A lone tryptophan sits on a strand of the target, a DUF1697 domain-containing protein from Hyphomonadaceae, in a site that also takes in acidic helices and proline-bearing loops.

Target sequence: MATHIAFLRAVNVGGTGKLKMDDLKAIASEAGFENPRTYIASGNLVFESEKPADAVRIELEQRLLAHMGHAPGVIMRGPEDIDTILTDNPFPDAPGNKVVVLLLDAPPEEADISECKHLTNEVIMSGKKELYIWYPDGKGKSKLKLPGQARGTARNMNTFQKVKHLCP

Starting minibinder sequence: MEEERRERLSEAYEEERLRFLREAERSRDPLQYRAGAGVFKRAYELVRGPDFERGERRGLRLAERARRDLRIFRRWRRRRR

Structure prediction before any mutation:
């Protein structure tokens, strides 16, 4: 029995992709995932299952497709990954709402950093399977574009602290 | 000997941290170098922690990433001059 964390891409953003967190928990329960719990509407789901991460991801995506009419991407992590994201944060003194983690399905490639657009005072550092971005002026004021945004999903550092507390 | 390796790695990471901080003082992009210095500070903490084997492996990966990120950033900066 292992704990899984699922980060849903692009739910509850911009008028399409609406998903109630109670419905997300019900979907997880129907899939046989144990003790599903969520944090905020961006789609952070924590649950237990004996199935491997790839199997739970595929099952979740199929059920989300049936529920929403399209499949949002899902990025999987385990509790050790959450701990690593928190402890390896290269910006520990910055406010957590100004440090954003772009989660990816694979280690960042050089192009994920070198092909950024509109970089001014933001700082990009790599993690294991993510990028850390510090936005000194806040993300809302930034025009930074990253290639990985098309395939990954972003959360600020405070989200990871909350998700850690949902893990056993 | 583990203690000798711990001390050698500690000194190397501290040297790298200070090098990045000196580069930050000379750079028009000091925040990038300060972030890298922070990664070497974390690597230092890991090798001085209670589980040296695990700390050494994690510290090595962090150090390699910091050096790689710097090389990518310097290449990006040259192309934008």
């Amino acid at each position: 029995m292992a704990t899984h964390i699922a980060f849903l891409r692009a739910v509850n953003v911009g008028g399409t992709g609406k998903l109630k967190m109670d419905d997300l928990k019900a979907i997880a329960s129907e899939a046989g995932f144990e003790n599903p719990r969520t944090y905020i509407a961006s789609g952070n789901l924590v649950f237990e299952s004996e199935k491997p991460a790839d199997a739970v991801r595929i099952e979740l995506e199929q059920r989300l497709l049936a529920h929403m009419g399209h499949a949002p991407g899902v990025i999987m992590r385990g509790p050790e990954d959450i701990d690593t994201i928190l402890t390896d944060n290269p910006f520990p003194d910055a406010p957590g709402n100004k440090v954003v983690v772009l989660l990816l399905d694979a280690p960042p490639e050089e192009a994920d950093i070198s092909e950024c657009k509109h970089l001014t005072n933001e700082v990009i550092m790599s993690g294991k399977k993510e990028l850390y971005i510090w936005y000194p002026d806040g993300k809302g004021k930034s025009k930074l574009k990253l290639p990985g945004q098309a395939r990954g999903t972003a959360r600020n550092m405070n989200t990871f602290q909350k998700v850690k507390h949902l893990c056993p | 000997m583990e203690e000798e390796r711990r001390e050698r790695l500690s000194e190397a990471y501290e040297e790298e941290r200070l090098r990045f901080l000196r580069e930050a003082e000379r750079s028009r992009d000091p925040l990038q170098y300060r972030a890298g210095a922070g990664v070497f500070k974390r690597a230092y903490e890991l090798v001085r922690g209670p589980d040296f084997e695990r700390g050494e492996r994690r510290g090595l990966r962090l150090a390699e990433r910091a050096r790689r990120d710097l090389r990518i950033f310097r290449r990006w900066r040259r192309r934008r001059r």

Nothing here is assayed: all structures and effects on binding are a model's predictions. Every mutation is in the binder, and residues named below with numbers of 80 or above belong to the target.

The binder's second helix initially sets Leu31 against target Trp134 and Ala35 against Phe91 and Met125. Its third helix runs past target Asp88, Ser126 and Glu110. This starting design is the first running best.

Problem 1. Is the Leu31Ile, Asp69Ser, Ile72Arg variant predicted to bind less well than the running best?

Solution. Yes, far less well, and the model cannot place it reliably. Leu31 originally rests on Trp134, Asp69 hydrogen-bonds to Ser126, and Ile72 lies against Glu110, Ile113 and Ser114. Serine may fall short, and arginine may suit that helical patch poorly, but their effects cannot be separated.

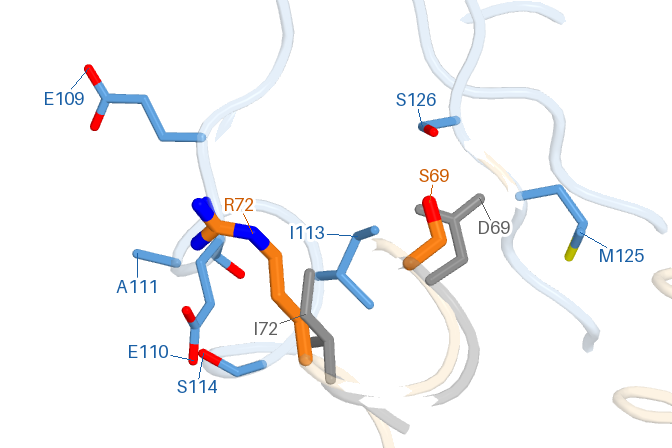
Asp69Ser and Ile72Arg laid onto the earlier pose near target Ile113 and Ser126, with old side chains gray, new ones orange and target residues blue. Only one of the repeated predictions is pictured each time, with dashes for its possible hydrogen bonds; only those that persist from model to model count as bonds in the text.

Problem 2. Is the predicted effect of Leu62Met, Arg75Lys and Arg79Leu on affinity positive, negative, or null?

Solution. Roughly null, so the starting design stays. On the third helix, methionine meets Asp88 as leucine does, and lysine preserves the salt bridge to Glu110. Position 79 gives up only glancing contacts.

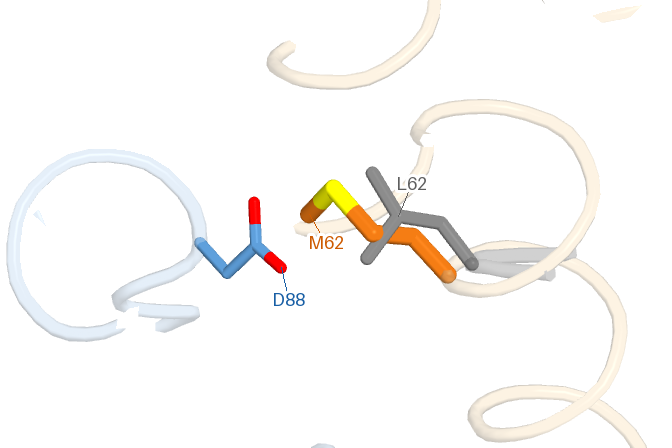
Leu62Met beside target Asp88.

Problem 3. What is your best estimate: do Leu31Val, Gln32Met and Trp76Val strengthen, weaken or preserve binding?

Solution. They preserve it, by the model's estimate, and are not adopted. Val31 reaches Val123 as well as Trp134, while Met32 trades a hydrogen bond to the Ile124 backbone for contact with Val123 and Met125. Those nonpolar gains may offset the smaller Val76 losing Cys116 and Leu119.

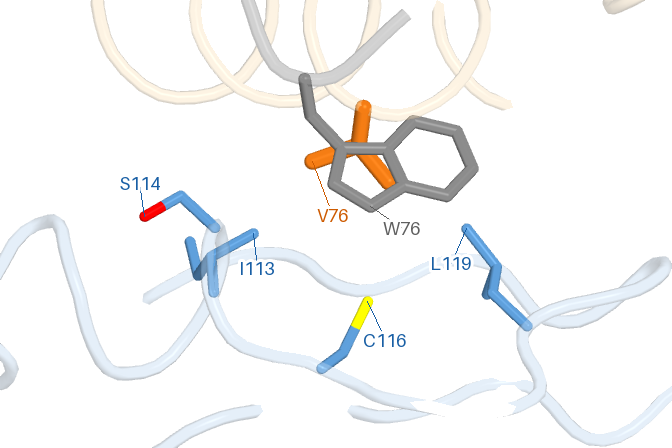
Trp76Val near target Ser114, Cys116 and Leu119.

Problem 4. Choose one label for Ala35Ile, Gly36Glu and Arg58Pro together: beneficial, detrimental, or neutral.

Solution. Strongly detrimental in the prediction, with no dependable pose. Ala35 and Gly36 lie by Met125, where larger side chains may not fit. Proline cannot reproduce Arg58's bonds to Thr87 and Asp88, and may also distort the third helix.

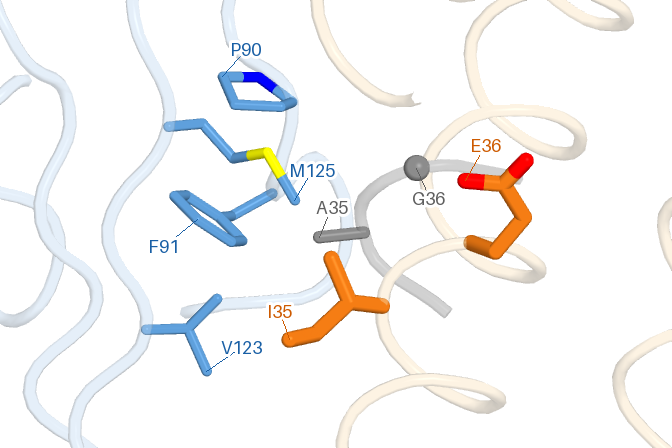
Ala35Ile and Gly36Glu near target Phe91 and Met125.

Problem 5. Evaluate how Asp69Ile affects this binder compared with the running best.

Solution. It is predicted to underperform by a wide margin. Asp69 hydrogen-bonds to both the backbone and side chain of Ser126, which isoleucine's hydrocarbon side chain cannot do. The binder adopts a different pose, with Ile69 only grazing Leu119, Val123 and Ile124. This single mutation suggests that aspartate holds the helix in register.

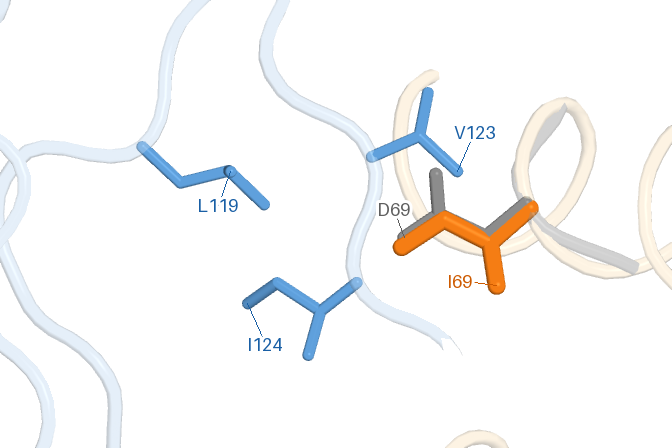
Asp69Ile near target Leu119, Val123 and Ile124, with the old binder laid onto the new pose.

Problem 6. Is the Gln32Leu, Arg75Leu, Arg79Thr variant expected to bind less well than the running best?

Solution. Yes, much less well. Leu32 loses the hydrogen bond to the Ile124 backbone and merely brushes Val123, Leu75 forfeits the Glu110 salt bridge, and Thr79 finds no steady partner. Two polar links disappear with little in return, a plausible cause.

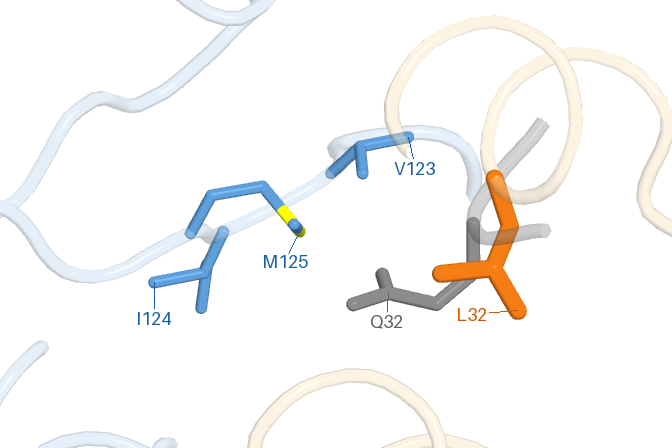
Gln32Leu beside target Val123, Ile124 and Met125.

Problem 7. Is the computed effect of Leu31Pro, Arg65Pro and Arg79Ile on affinity positive, negative, or null?

Solution. Sharply negative, and no credible complex emerges. The prolines replace side chains that meet Trp134 and Asp88. Lacking a backbone amide hydrogen, they probably also disrupt both contacting helices.

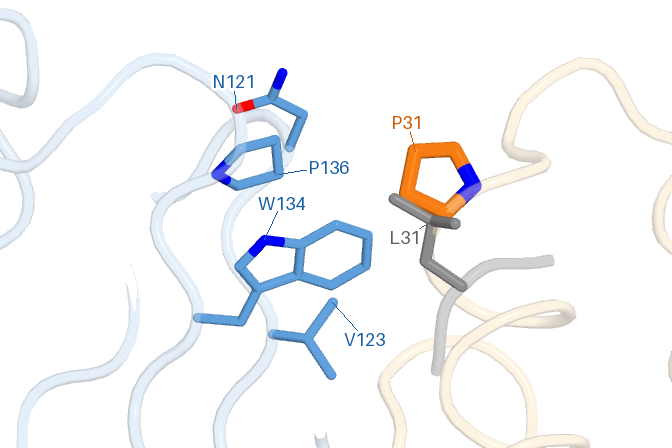
Leu31Pro near target Val123 and Trp134.

Problem 8. Would you estimate that Arg42Leu strengthens, weakens or preserves binding?

Solution. It weakens binding, by the model's estimate. Arg42, on the second helix, donates a hydrogen bond to the Thr87 backbone. Leucine can only lean on Asp88, apparently a poor exchange on such a polar surface.

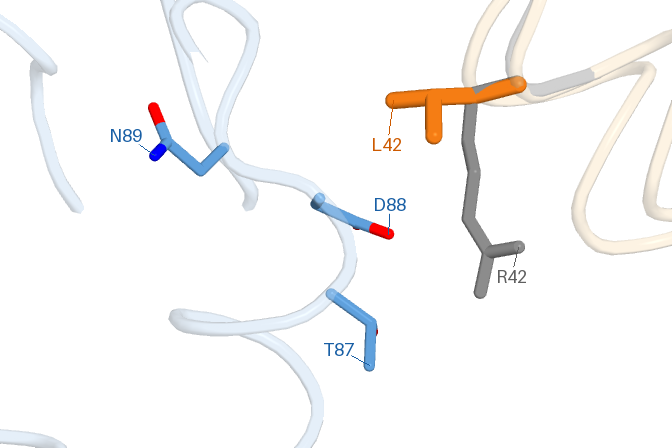
Arg42Leu beside target Thr87 and Asp88.

Problem 9. Which label fits Gly36Ala, Arg65Lys and Arg68Asp: beneficial, detrimental, or neutral?

Solution. Neutral, as modelled, so none is kept. Ala36 still just skims Met125, and position 68 loses only marginal contacts. Lys65 exchanges the Asp88 salt bridge for a hydrogen bond to the Gly127 backbone, while binder Arg61 pairs with Asp88, perhaps compensating.

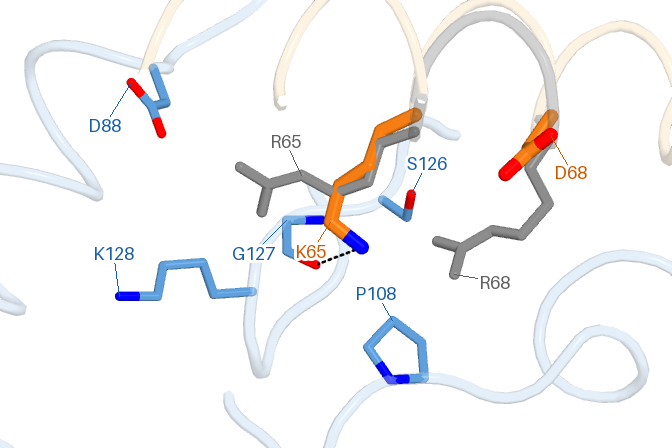
Arg65Lys and Arg68Asp near target Asp88, Pro108 and Gly127.

Problem 10. Evaluate Gln32Phe, Arg65Gln and Phe73Leu against the running best.

Solution. The variant is predicted to outperform it greatly, and all three mutations carry forward. Phe32 gives up the Ile124 hydrogen bond to cover nonpolar Val123 and Met125. Gln65 leaves Asp88 to binder Arg61, lies against Ser126 and hydrogen-bonds to the Gly127 backbone. Position 73 has no steady contact before or after. A better fit along the strands is plausible, though no mutation can claim sole credit.

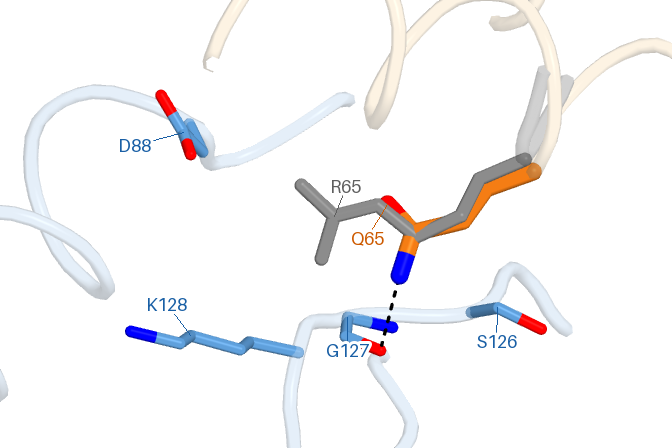
Arg65Gln near target Asp88, Ser126 and Gly127.

Problem 11. Does the model have the Gly36Phe, Arg58Lys, Trp76Leu variant binding less well than the new running best?

Solution. Yes, far less well. Lys58 retains Thr87 and Asp88, and Leu76 retains Leu119. Phe36 now presses on Met125 while Phe32 loses it, which suggests crowding, but the contacts do not fully explain so large a drop.

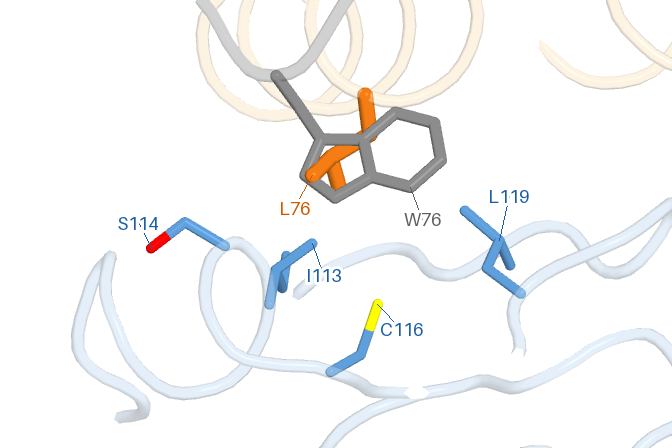
Trp76Leu near target Cys116 and Leu119.

Problem 12. Is the modelled effect of Phe32Met, Arg54Ala and Ile72Phe on affinity positive, negative, or null?

Solution. Negative. Met32 keeps Val123 but loses Met125, and Ala54 cannot form arginine's salt bridge with Glu80. The bulkier Phe72 swaps contact with Glu110 for Cys116. Any of these could contribute.

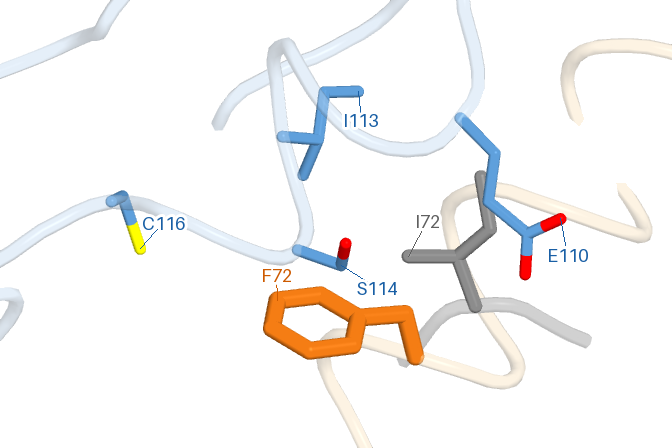
Ile72Phe among target Glu110, Ile113, Ser114 and Cys116.

Problem 13. Could you estimate whether Arg42Met, Leu62Tyr and Asp69Tyr strengthen, weaken or preserve binding?

Solution. They weaken predicted binding severely, leaving the binder's placement uncertain. The side chains that hydrogen-bond to the Thr87 backbone and to Ser126 are both replaced, echoing rounds 8 and 5. The part played by Tyr62, which replaces a contact with Asp88, is unclear.

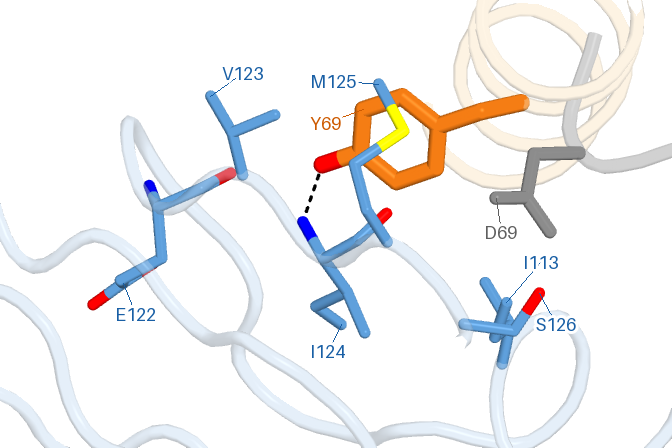
Asp69Tyr near target Met125 and Ser126.

Problem 14. Choose one label for Leu31Phe, Arg61Lys and Arg75Glu: beneficial, detrimental, or neutral.

Solution. Detrimental, by prediction. Phe31 keeps Trp134 and reaches Asn121 and Pro136, but the pose shifts and Phe32 leaves Val123 and Met125. Lys61 loses Asp88 and Lys128. Glu75 loses the salt bridge to Glu110, which its negative charge may now repel.

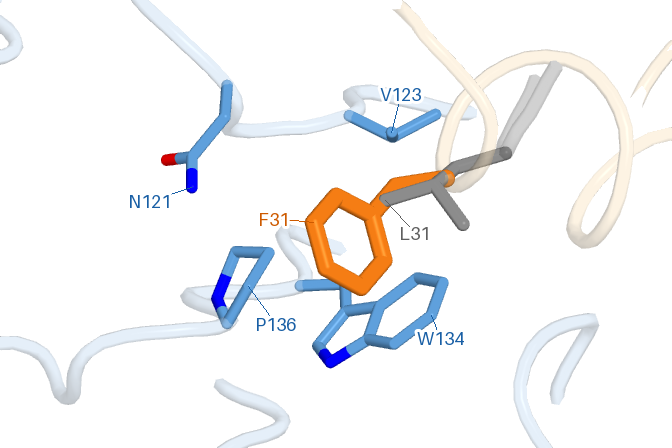
Leu31Phe near target Asn121, Trp134 and Pro136.

Problem 15. Evaluate how Arg42Tyr, Gln65Leu and Ile72Ser affect the binder.

Solution. It is expected to fall far below the running best, and no trustworthy pose results. Leucine cannot supply Gln65's hydrogen bond to Gly127, and serine offers Ile113 little nonpolar surface. Tyrosine removes the arginine that holds the Thr87 backbone. These losses may add up.

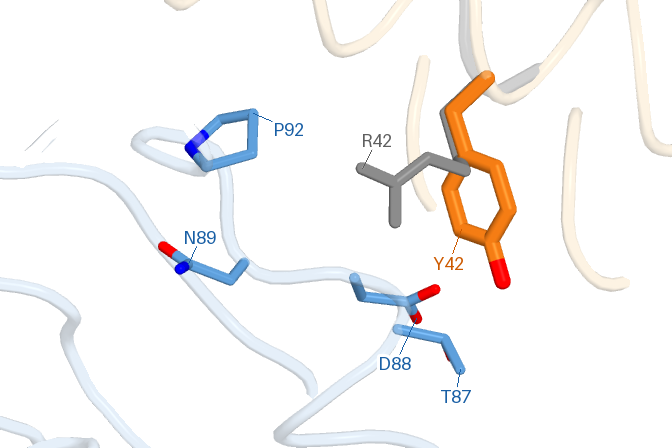
Arg42Tyr laid onto the earlier pose near target Thr87 and Asp88.

Problem 16. Is the Glu14Tyr, Asp69Asn, Ile72Phe variant predicted to bind less well than the running best?

Solution. Yes, far less well, with no reliable docking. Glu14, on the first helix, has no steady target contact, and Phe72 still allows a pose in round 12. Suspicion therefore falls on Asn69, whose neutral amide may accept Ser126's hydrogen bonds less well than a carboxylate, though this round does not isolate it.

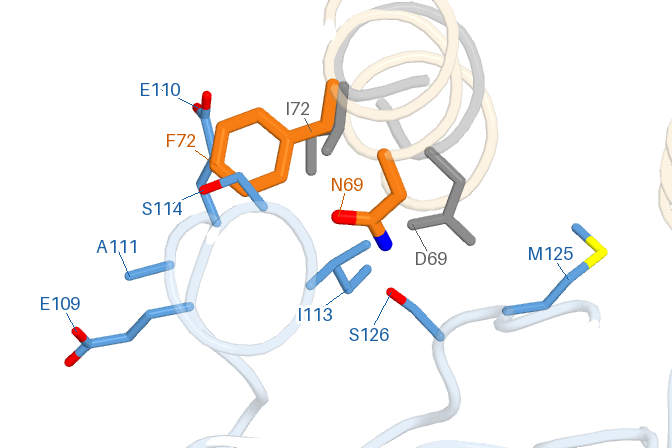
Asp69Asn and Ile72Phe laid onto the earlier pose near target Ile113 and Ser126.

Problem 17. By your best estimate, does Gly38Gln strengthen, weaken or preserve binding?

Solution. It strengthens binding, by the model's estimate, and joins the running best. Glycine makes no steady contact, whereas glutamine reaches from the second helix to the loop residues Pro90 and Pro92. Binder Arg42 also gains a hydrogen bond to Thr87, although Val39 loses Pro90. Replacing flexible glycine may additionally steady the helix.

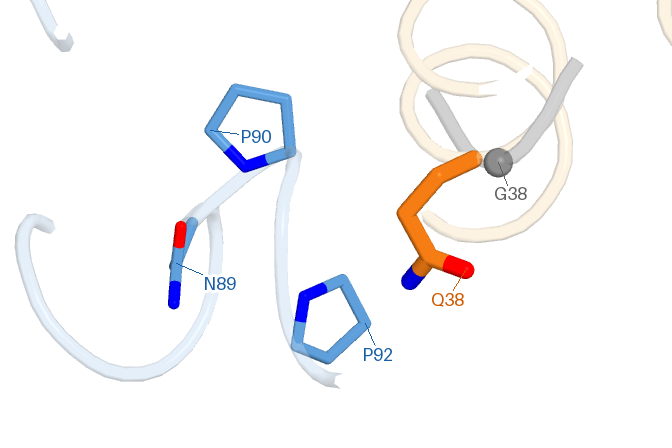
Gly38Gln beside target Pro90 and Pro92.

Problem 18. Is the predicted effect of Arg58Leu on affinity positive, negative, or null?

Solution. Negative. Arg58 forms a salt bridge with Asp88, while leucine finds no steady partner. The charge seems useful even though binder Arg42 and Arg61 engage the same aspartate.

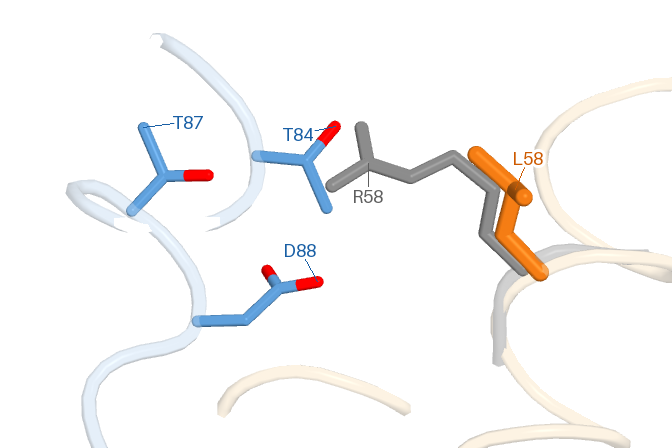
Arg58Leu near target Thr84, Thr87 and Asp88.

The overall best design comes from round 17 and carries Gln32Phe, Gly38Gln, Arg65Gln and Phe73Leu. It is predicted to bind far better than the start, with a confidently modelled interface.

Final sequence: MEEERRERLSEAYEEERLRFLREAERSRDPLFYRAGAQVFKRAYELVRGPDFERGERRGLRLAEQARRDLRILRRWRRRRR

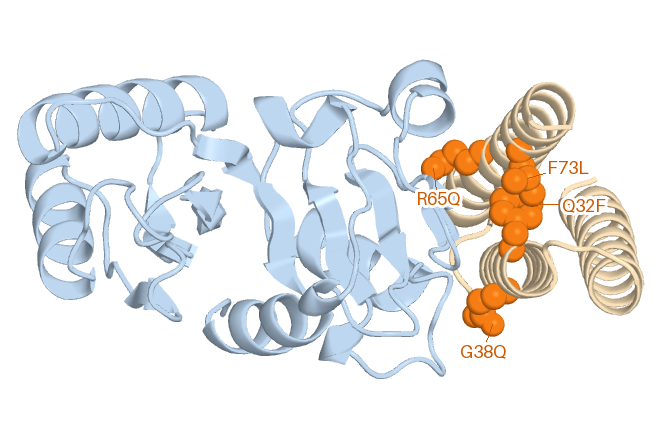
The final complex, with the target pale blue, the binder pale orange and side chains that differ from the start as orange spheres.

Against this target, the predictions favor a binder with aspartate at 69 to accept hydrogen bonds from Ser126, and arginines at 42, 58 and probably 61 around Asp88. A positive charge at 75, arginine or lysine, appears to suit Glu110. Glutamine is favored at 38, against the target's prolines. With less certainty, because these positions change only alongside others, the predictions favor phenylalanine at 32 over Val123 and Met125, glutamine at 65 by Gly127, leucine or valine at 31 on Trp134, and isoleucine at 72 on Ile113.

They argue against replacing Asp69 and against trading polar links for hydrocarbons that gain little packing. Bulky residues at binder positions 35 and 36, and prolines within the contacting helices, also look best avoided.